Side-chain substitutions in an antibody Fv designed against RPABC2

The target was fungal RPABC2, a subunit of DNA-directed RNA polymerases I, II and III.

Target sequence: MKHKDLEIPKEKRTTAPYMTKYEKARLLGTRALQISMNAPVLVDLEGETDPLQIAMKELAERKIPLVVRRYMPDGSYEDWSCDEFIIDV

Starting Fv, numbered sequentially along each chain: VH: QVQLRESGPGLVKPSQTLSLTCTVSGDSISISDYSWNWIRQRPGRGLEWIGYIRHNVPPSYNPSLRSRIAISLETAKNQLSLRLSSVSAADTAIYYCARNAVRQVGPRYVLTIDFWGQGTLVTVSS VL: DIQMTQSPSSLSASVGDRVTITCRASHNISIYLNWYQQKPGKAPKLLIYAASSLQSGVPSRFSGSGSRTDFTLTISSLQPEDFAAYYCQQSRTVPWTFGQGTRLEIK

Predicted complex (target, then binder):
């Protein structure tokens, strides 16, 4: 079974283009963990050493290399990269 | 096609609450990616964003004003409202309601303020 | 908050002139910049969104450019109806903020 066959094309998305507060928290938490485990940082640190603060800077610059997946009840999904969202939270 | 119209008292006394209503016609406020702003223009100070609201989401407020603001939607009347408490002469301004539309530019979604009401002058004076 | 600084604050020009107005953001706002025109006694009207995208119905003599912190609105050949105030506005980070405005007047 090909999981990619269930991906909703960008032009057929039905969910709003706003990042939810839960998606933001999950994204930042996951990225901060990666950074704390020596993942390459994608922004200039400018003296910052705290993994969560680094992840927040990466999100502000839309550099976080993670995808937010939104599942529909039928098992189909929308994959959103962080540079696609409106972030108002 | 969409039209917005602000209404409310033109004169408010200091320390009272300013209450404005924006009536939306030609579009529904309850179903869409649209969000609905209040923006003011004080004499000599340009444009200041007060906040916005979208259907079924708590409003977002300018931090400089958030302790005094309440924005709400009345979907049955296709209206949005602004309450600004404890007003002073510094709150004298033209108040606009305005629609945000979501636009797609490449892989990104951006907000634009594509329709504005004509504005209503509110004077805060004894 | 992201501060938006427009230059110049006031400008006199003649019909037919090329006019350039600049807007600088205190932080990187990528392409999340809009331009508005406001005529006396009227509400603002959207001209340009996402730094360079022309709003439907806006004449092609208007153009926008820039990214990150430095942005420009250009009117290639000024018309009588273009004498107005112009505002930039960032939409990357709440609170949304506006430049202080540029008044364009007839010489």
């Amino acid at each position: 079974m090909k999981h990619k066959d269930l991906e909703i094309p960008k032009e057929k998305r039905t969910t709003a283009p706003y990042m939810t507060k839960y998606e933001k928290a999950r994204l930042l938490g996951t990225r901060a963990l990666q950074i704390s485990m020596n993942a390459p940082v994608l922004v200039d640190l400018e003296g910052e050493t705290d993994p969560l603060q680094i992840a927040m800077k990466e999100l502000a610059e839309r550099k976080i290399p993670l995808v937010v997946r939104r599942y529909m009840p039928d098992g189909s999904y929308e994959d959103w990269s962080c540079d696609e969202f409106i972030i108002d939270v | 096609q969409v039209q917005l119209r602000e209404s409310g008292p033109g004169l408010v006394k200091p320390s009272q609450t300013l209450s404005l209503t924006c009536t939306v016609s030609g579009d529904s406020i309850s179903i869409s990616d649209y969000s609905w702003n209040w923006i003011r223009q004080r004499p000599g100070r340009g444009l200041e964003w007060i906040g916005y609201i979208r259907h079924n989401v708590p409003p977002s407020y300018n931090p400089s004003l958030r302790s005094r603001i309440a924005i709400s939607l009345e979907t049955a009347k296709n209206q949005l409202s602004l309450r600004l408490s404890s007003v002073s002469a510094a709150d004298t301004a033209i108040y606009y309601c305005a629609r945000n539309a979501v636009r797609q530019v490449g892989p990104r979604y951006v907000l634009t303020i594509d329709f504005w009401g004509q504005g209503t002058l509110v004077t805060v004076s004894s | 908050d992201i501060q938006m600084t427009q230059s110049p604050s006031s400008l006199s020009a003649s019909v037919g002139d090329r006019v350039t107005i600049t807007c600088r953001a205190s932080h990187n706002i990528s392409i999340y910049l809009n331009w508005y025109q406001q005529k006396p006694g009227k509400a603002p009207k959207l001209l340009i969104y996402a730094a360079s995208s022309l709003q439907s119905g806006v004449p092609s003599r208007f153009s926008g450019s820039g990214s990150r912190t430095d942005f420009t609105l250009t009117i290639s050949s000024l018309q009588p109806e273009d004498f107005a105030a112009y505002y930039c506005q960032q939409s990357r980070t709440v609170p949304w903020t506006f430049g202080q405005g540029t008044r364009l007047e007839i010489k």

Nothing was measured in the laboratory: every structure was computed, and every effect was judged from the predicted interface.

The first step changed heavy-chain Asp33 to Leu and heavy-chain Pro107 to Arg, and was predicted to be harmless. Asp33, in CDR-H1, had only grazed target Tyr18, whereas Leu33 made a backbone hydrogen bond to it. In CDR-H3, Pro107 had brushed target Glu84, while Arg107 formed salt bridges with Asp83 and Glu84 and a hydrogen bond to Ser81. It also lay against target Lys10, whose like charge may have offset these gains. The starting design remained the parent.

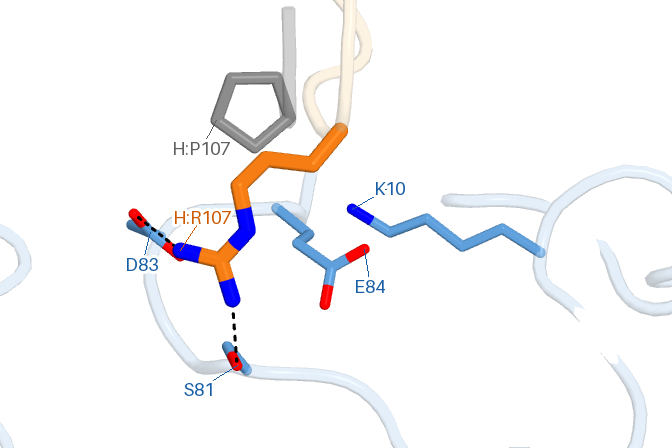
Heavy-chain Pro107 to Arg beside target Lys10, Ser81, Asp83 and Glu84, with the old side chain gray, the new one orange and target residues blue. Dashes in these pictures mark polar contacts in a single prediction; the discussion ignores those that don't recur across predictions.

Substituting light-chain Arg92 to Phe, in CDR-L3, gave a better predicted binder. The arginine had hydrogen-bonded to the backbone of target Ala60, but sat close to the positive charge of target Arg62. The phenylalanine rested against Ala60, Glu61 and Arg62 and made a backbone hydrogen bond to Arg62, which light-chain Tyr32 now also packed against. A neutral ring probably relieved the repulsion while covering the nonpolar parts of these residues. This variant became the parent.

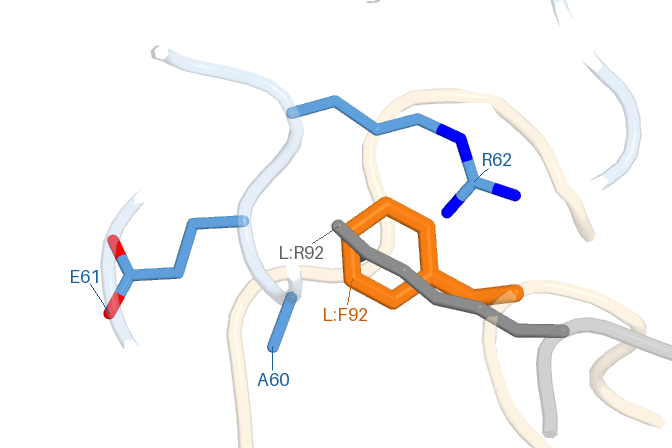
Light-chain Arg92 to Phe, with target Ala60, Glu61 and Arg62.

Heavy-chain Pro107 to Thr together with heavy-chain Arg108 to Lys left predicted binding about the same. Both original residues had met the target only lightly. Thr107 lay against target Lys10 and Glu84, and Lys108 paired its charge with Asp83, while light-chain Phe92 lost touch with target Ala60. The added contacts brought no net benefit, and neither substitution was kept.

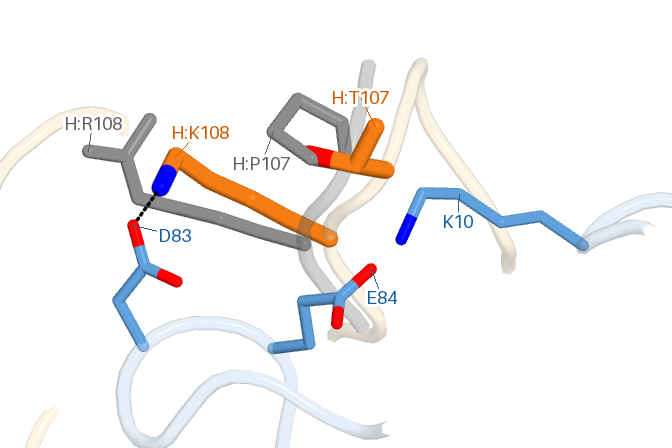
Heavy-chain Pro107 to Thr and Arg108 to Lys, with target Lys10, Asp83 and Glu84.

Heavy-chain Arg54 to Leu, in CDR-H2, was predicted to be very harmful. Arg54 had lain against target Tyr18 and formed a salt bridge with Asp88, near the target's C-terminus. With leucine, the complex could not be modelled with confidence. A shorter, uncharged side chain cannot make that ion pair, a likely reason for the loss. The parent was retained.

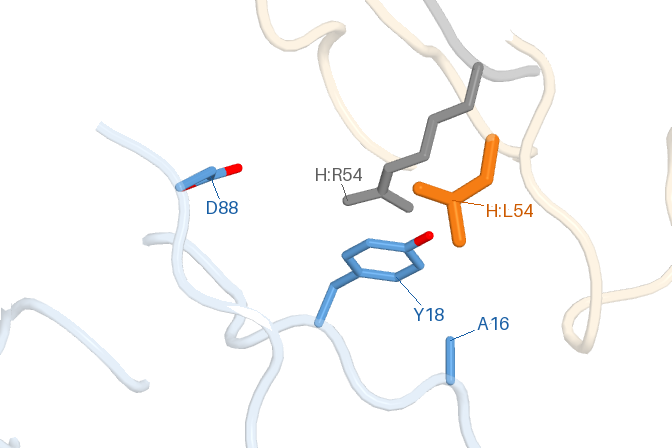
Heavy-chain Arg54 to Leu, with target Ala16, Tyr18 and Asp88.

Changing light-chain Tyr32 to Val, in CDR-L1, was predicted to be helpful. The tyrosine had packed against target Arg62 and hydrogen-bonded to the backbone of Asp83, whereas the valine kept no consistent contact. Heavy-chain Arg108 took over the bond to the Asp83 backbone, and heavy-chain Leu111 reached target Tyr18. Meanwhile heavy-chain Val102 left Tyr18 and light-chain Phe92 left Ala60. Removing the bulky ring may have let CDR-H3 settle more favorably. The variant became the new parent.

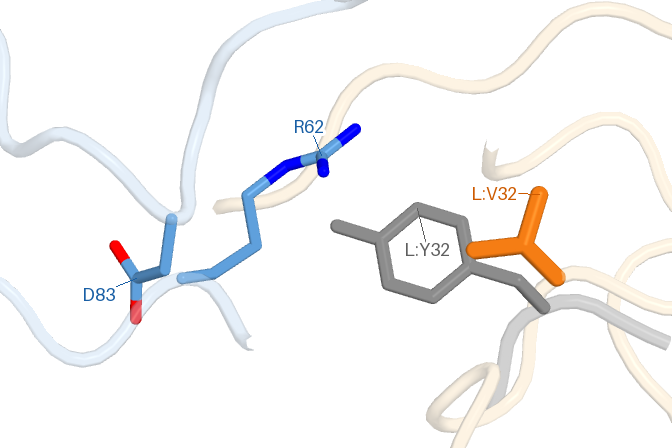
Light-chain Tyr32 to Val, with target Arg62 and Asp83.

Heavy-chain Arg108 to Phe produced a much poorer predicted binder. The ring touched target Asp83 but could not donate the arginine's hydrogen bond to its backbone, and the binding pose moved. Heavy-chain Tyr109 lost its main-chain hydrogen bond with target Glu84, and both heavy-chain Ser60 and light-chain Val94 let go of target Asp88. A polar, positive side chain at this acidic patch seemed to help align the wider interface, and Arg108 stayed.

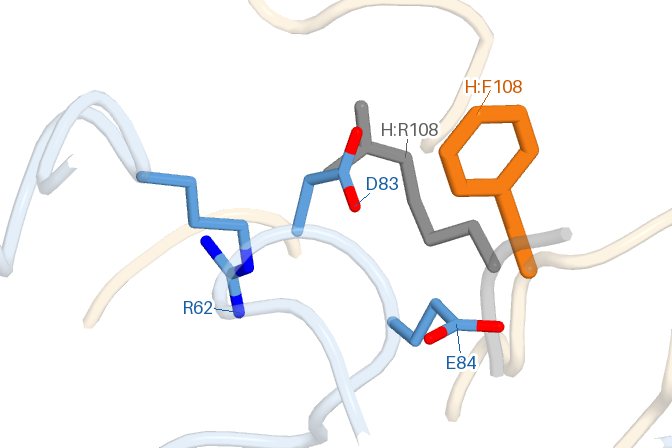
Heavy-chain Arg108 to Phe, with target Arg62, Asp83 and Glu84.

The next step, heavy-chain Ser35 to Thr in CDR-H1, was predicted to be harmful and was not kept. Either residue only skimmed target Tyr18, so the contacts did not explain the result. The extra methyl group may have crowded its surroundings.

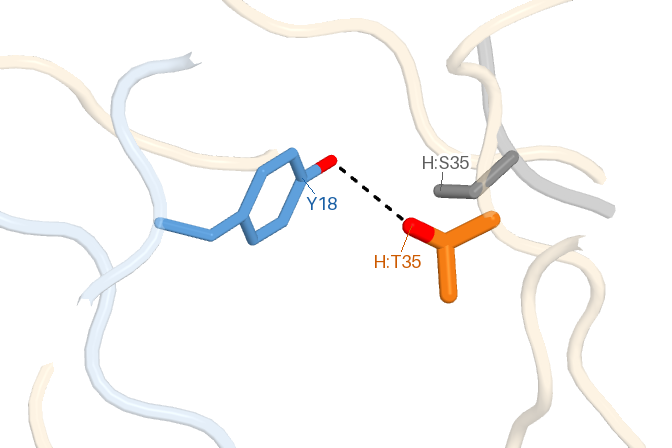
Heavy-chain Ser35 to Thr, with target Tyr18.

With light-chain Phe92 to Tyr, the Fv was a poorer predicted binder than its parent. Tyrosine preserved both the packing and the backbone hydrogen bond with target Arg62. Elsewhere, heavy-chain Val102 gained contact with target Tyr18 and light-chain Val94 lost contact with Asp88. The added hydroxyl found no evident partner and may have nudged CDR-L3, so the parent kept Phe92.

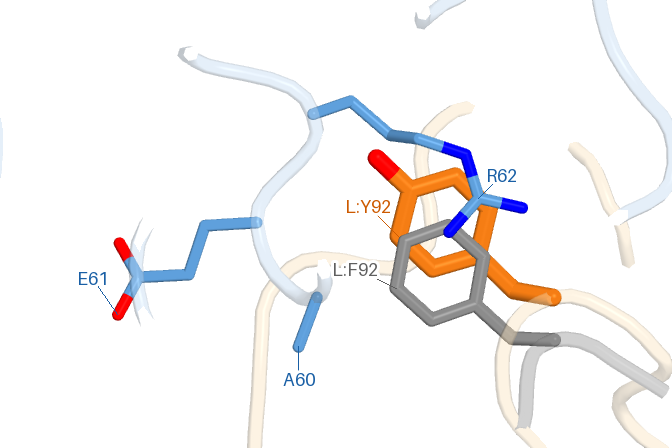
Light-chain Phe92 to Tyr, with target Ala60, Glu61 and Arg62.

Heavy-chain Arg54 to Trp made a far poorer predicted binder and was discarded. No reliable binding geometry emerged. Tryptophan could in principle have packed against target Tyr18 as the arginine did, but it had no charge to offer Asp88. Bulk alone apparently could not stand in for the salt bridge.

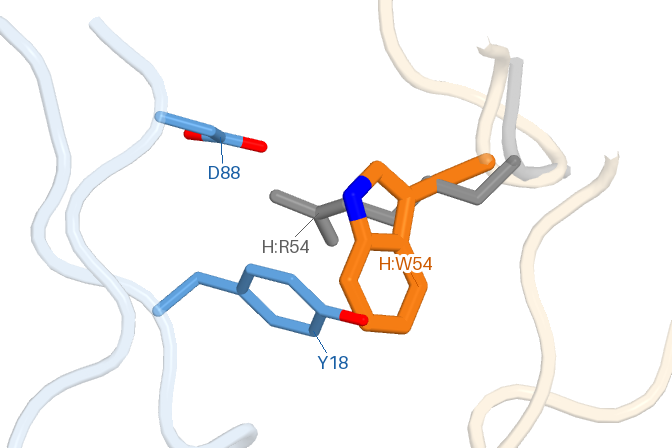
Heavy-chain Arg54 to Trp laid onto the parent's pose, with target Tyr18 and Asp88.

Heavy-chain Arg54 to Ile was predicted to be severely harmful, and the parent was unchanged. Again the Fv could not be placed confidently on the target. Leucine, tryptophan and isoleucine differ in shape but are all uncharged, which pointed to the arginine's pairing with target Asp88 as an anchor of the complex.

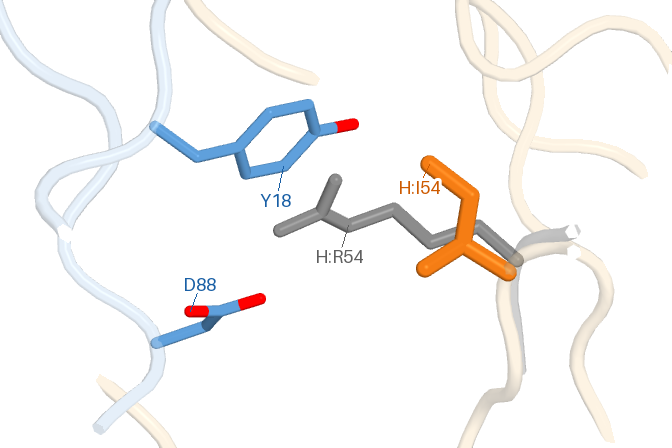
Heavy-chain Arg54 to Ile laid onto the parent's pose, with target Tyr18 and Asp88.

Combining heavy-chain Leu111 to Val with light-chain Phe92 to Tyr gave a poorer predicted binder. In CDR-H3, Leu111 had spanned target Tyr18 and Ile86, but valine reached only Ile86, and heavy-chain Tyr109 lost its main-chain bond to target Glu84. Tyr92 met target Arg62 just as phenylalanine had. Since Tyr92 was already unfavorable alone, this step could not establish the valine's share. Neither was carried forward.

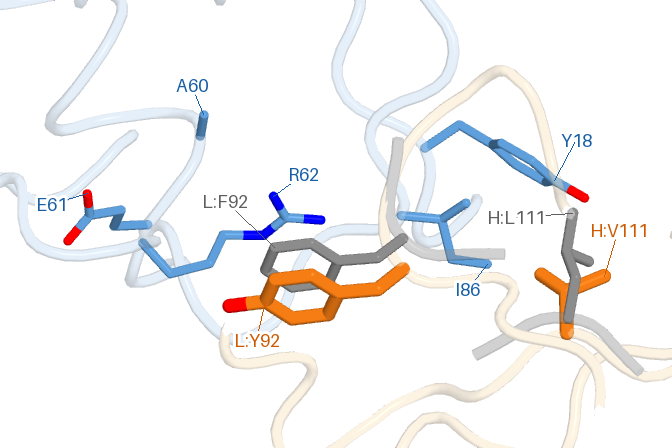
Light-chain Phe92 to Tyr and heavy-chain Leu111 to Val, with target Tyr18, Ala60, Glu61, Arg62 and Ile86.

Light-chain Phe92 to Lys was predicted to be very harmful. Lysine gave up the packing and backbone bond with target Arg62 and bonded instead to the backbone of Ala60, much as the original arginine had. Heavy-chain Arg108 lost its bond to the target's Asp83 backbone, although heavy-chain Val102 gained contact with Pro17. Both basic residues fared worse than phenylalanine here, suggesting that a positive charge was unwelcome near Arg62. Phe92 remained.

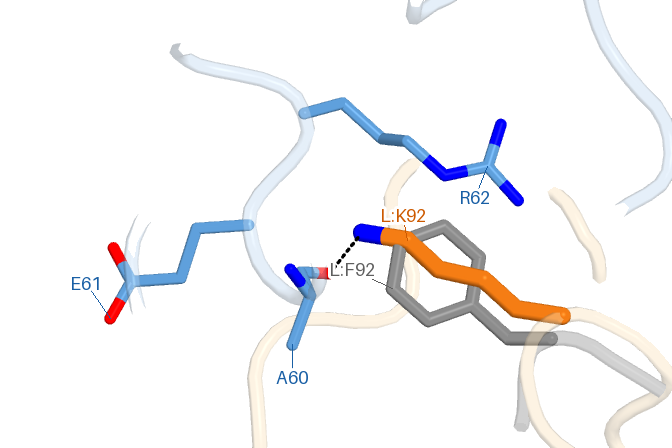
Light-chain Phe92 to Lys, with target Ala60, Glu61 and Arg62.

Heavy-chain Leu111 to Val, made on its own, yielded a poorer predicted binder and was dropped. As before, valine held target Ile86 but not Tyr18, and the main-chain bond between heavy-chain Tyr109 and target Glu84 disappeared. These losses could now be assigned to the valine, whose shorter, beta-branched side chain probably supported CDR-H3 less well.

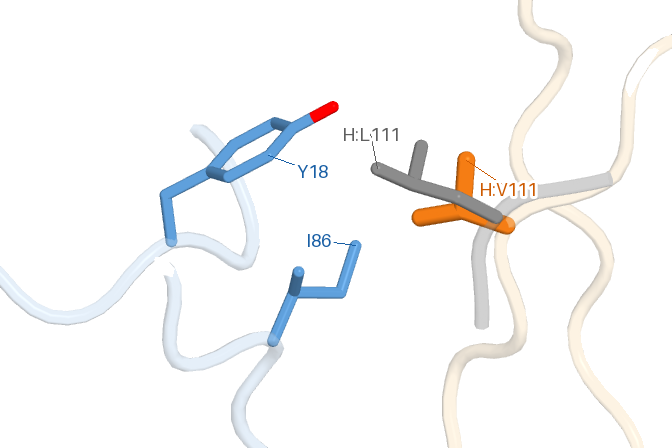
Heavy-chain Leu111 to Val, with target Tyr18 and Ile86.

Heavy-chain Leu111 to Met with light-chain Val94 to Phe, in CDR-L3, was predicted to be harmful. Methionine kept the leucine's contacts with target Tyr18 and Ile86, phenylalanine lay against Asp88 as valine had, and heavy-chain Arg108 even gained a salt bridge with target Asp83. The contacts offered no explanation, and neither substitution could be singled out. The parent stood.

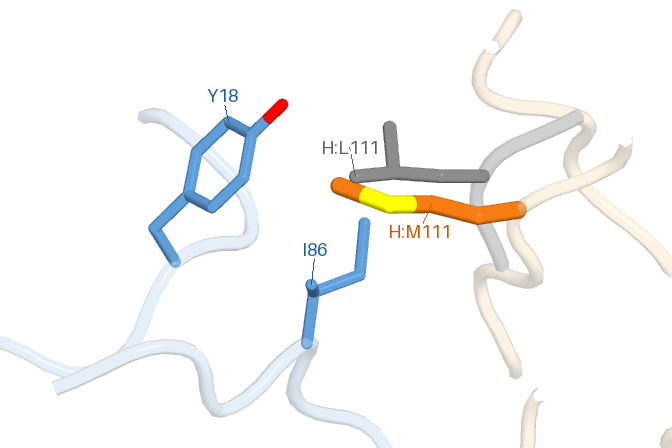
Heavy-chain Leu111 to Met, with target Tyr18 and Ile86.

A poorer predicted binder came from heavy-chain Tyr52 to Arg, in CDR-H2. Tyrosine had packed against target Asp88 and hydrogen-bonded to it; arginine kept the packing and made a salt bridge. Heavy-chain Val102 also gained contact with target Tyr18, and light-chain Thr93 bonded to the Ala60 backbone. With heavy-chain Arg54 already serving Asp88, more positive charge may have been worth less than a rigid ring. Tyr52 was retained.

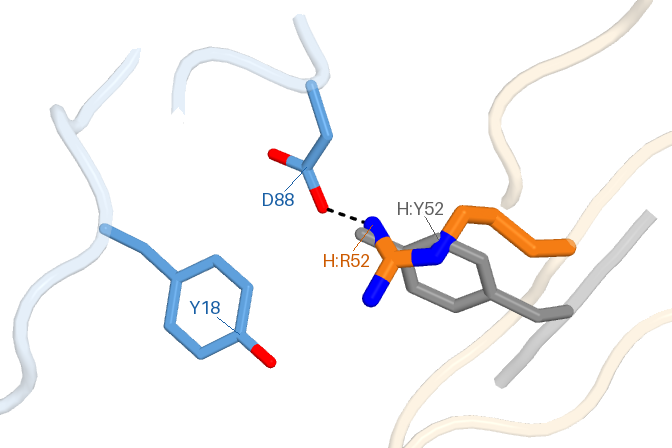
Heavy-chain Tyr52 to Arg, with target Tyr18 and Asp88.

Heavy-chain Ser35 to Ala was predicted to be harmless, though not an improvement, so the parent stayed. Like serine, alanine scarcely met target Tyr18, while heavy-chain Val102 picked up contacts with target Pro17 and Tyr18. Set beside the threonine result, this suggested that small size mattered more than the hydroxyl.

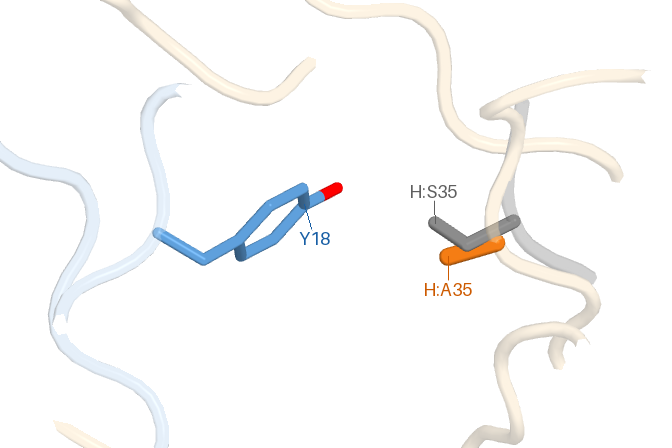
Heavy-chain Ser35 to Ala, with target Tyr18.

Heavy-chain Gln104 to Arg together with light-chain Val94 to His gave a better predicted binder. Gln104, in CDR-H3, had no lasting contact, whereas arginine reached target Glu11, though without a salt bridge. Histidine lay against target Asp88 as valine had. Heavy-chain Arg108 gained a salt bridge with target Asp83, and heavy-chain Leu111 left Tyr18. Both new side chains plausibly suited their acidic neighbors, but neither was tested alone. Both were kept.

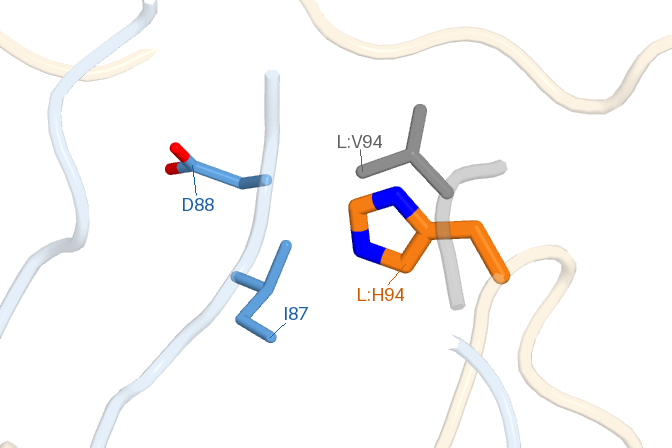
Light-chain Val94 to His, with target Ile87 and Asp88.

This variant was the best overall, carrying light-chain Tyr32 to Val, Arg92 to Phe and Val94 to His, and heavy-chain Gln104 to Arg. It was a far better predicted binder than the starting Fv, although its modelled interface was only moderately confident.

Final sequence: VH: QVQLRESGPGLVKPSQTLSLTCTVSGDSISISDYSWNWIRQRPGRGLEWIGYIRHNVPPSYNPSLRSRIAISLETAKNQLSLRLSSVSAADTAIYYCARNAVRRVGPRYVLTIDFWGQGTLVTVSS VL: DIQMTQSPSSLSASVGDRVTITCRASHNISIVLNWYQQKPGKAPKLLIYAASSLQSGVPSRFSGSGSRTDFTLTISSLQPEDFAAYYCQQSFTHPWTFGQGTRLEIK

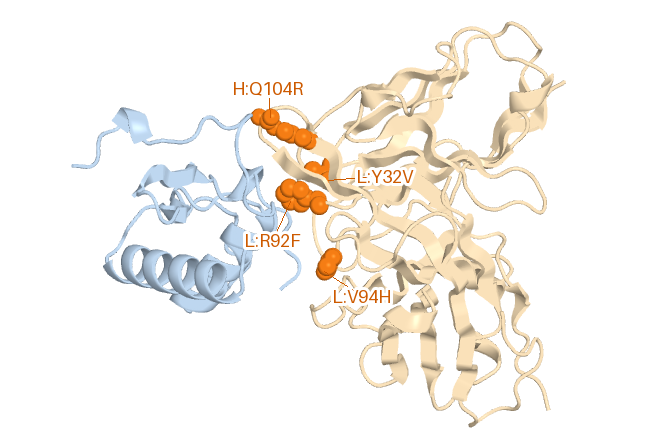
The whole final complex, with the target pale blue, the binder pale orange and side chains that differ from the start as orange spheres.

The predictions favored a binder that gripped the target's acidic and hydrophobic C-terminal stretch. Target Asp88 was best served by the charge of heavy-chain Arg54 and the hydrogen-bonding ring of heavy-chain Tyr52, with heavy-chain Ser60 bonding to its backbone. Target Asp83 called for a basic side chain at heavy-chain 108. Heavy-chain Tyr109, which was never varied, covered target Pro17, Trp80 and Ile86 and bonded to the Glu84 backbone, while heavy-chain Val102 and Leu111 added nonpolar packing on Ile86. Beside target Arg62, the preferred residue was a neutral phenylalanine at light-chain 92. Small side chains suited light-chain 32 and heavy-chain 35, and heavy-chain Arg104 and light-chain His94 were supported only as a pair.

The predictions disfavored hydrophobic replacements for heavy-chain Arg54 or Arg108, arginine at heavy-chain 52, valine at heavy-chain 111, threonine at heavy-chain 35, and a positive charge or added hydroxyl at light-chain 92. An extra salt bridge did not by itself make a better predicted binder.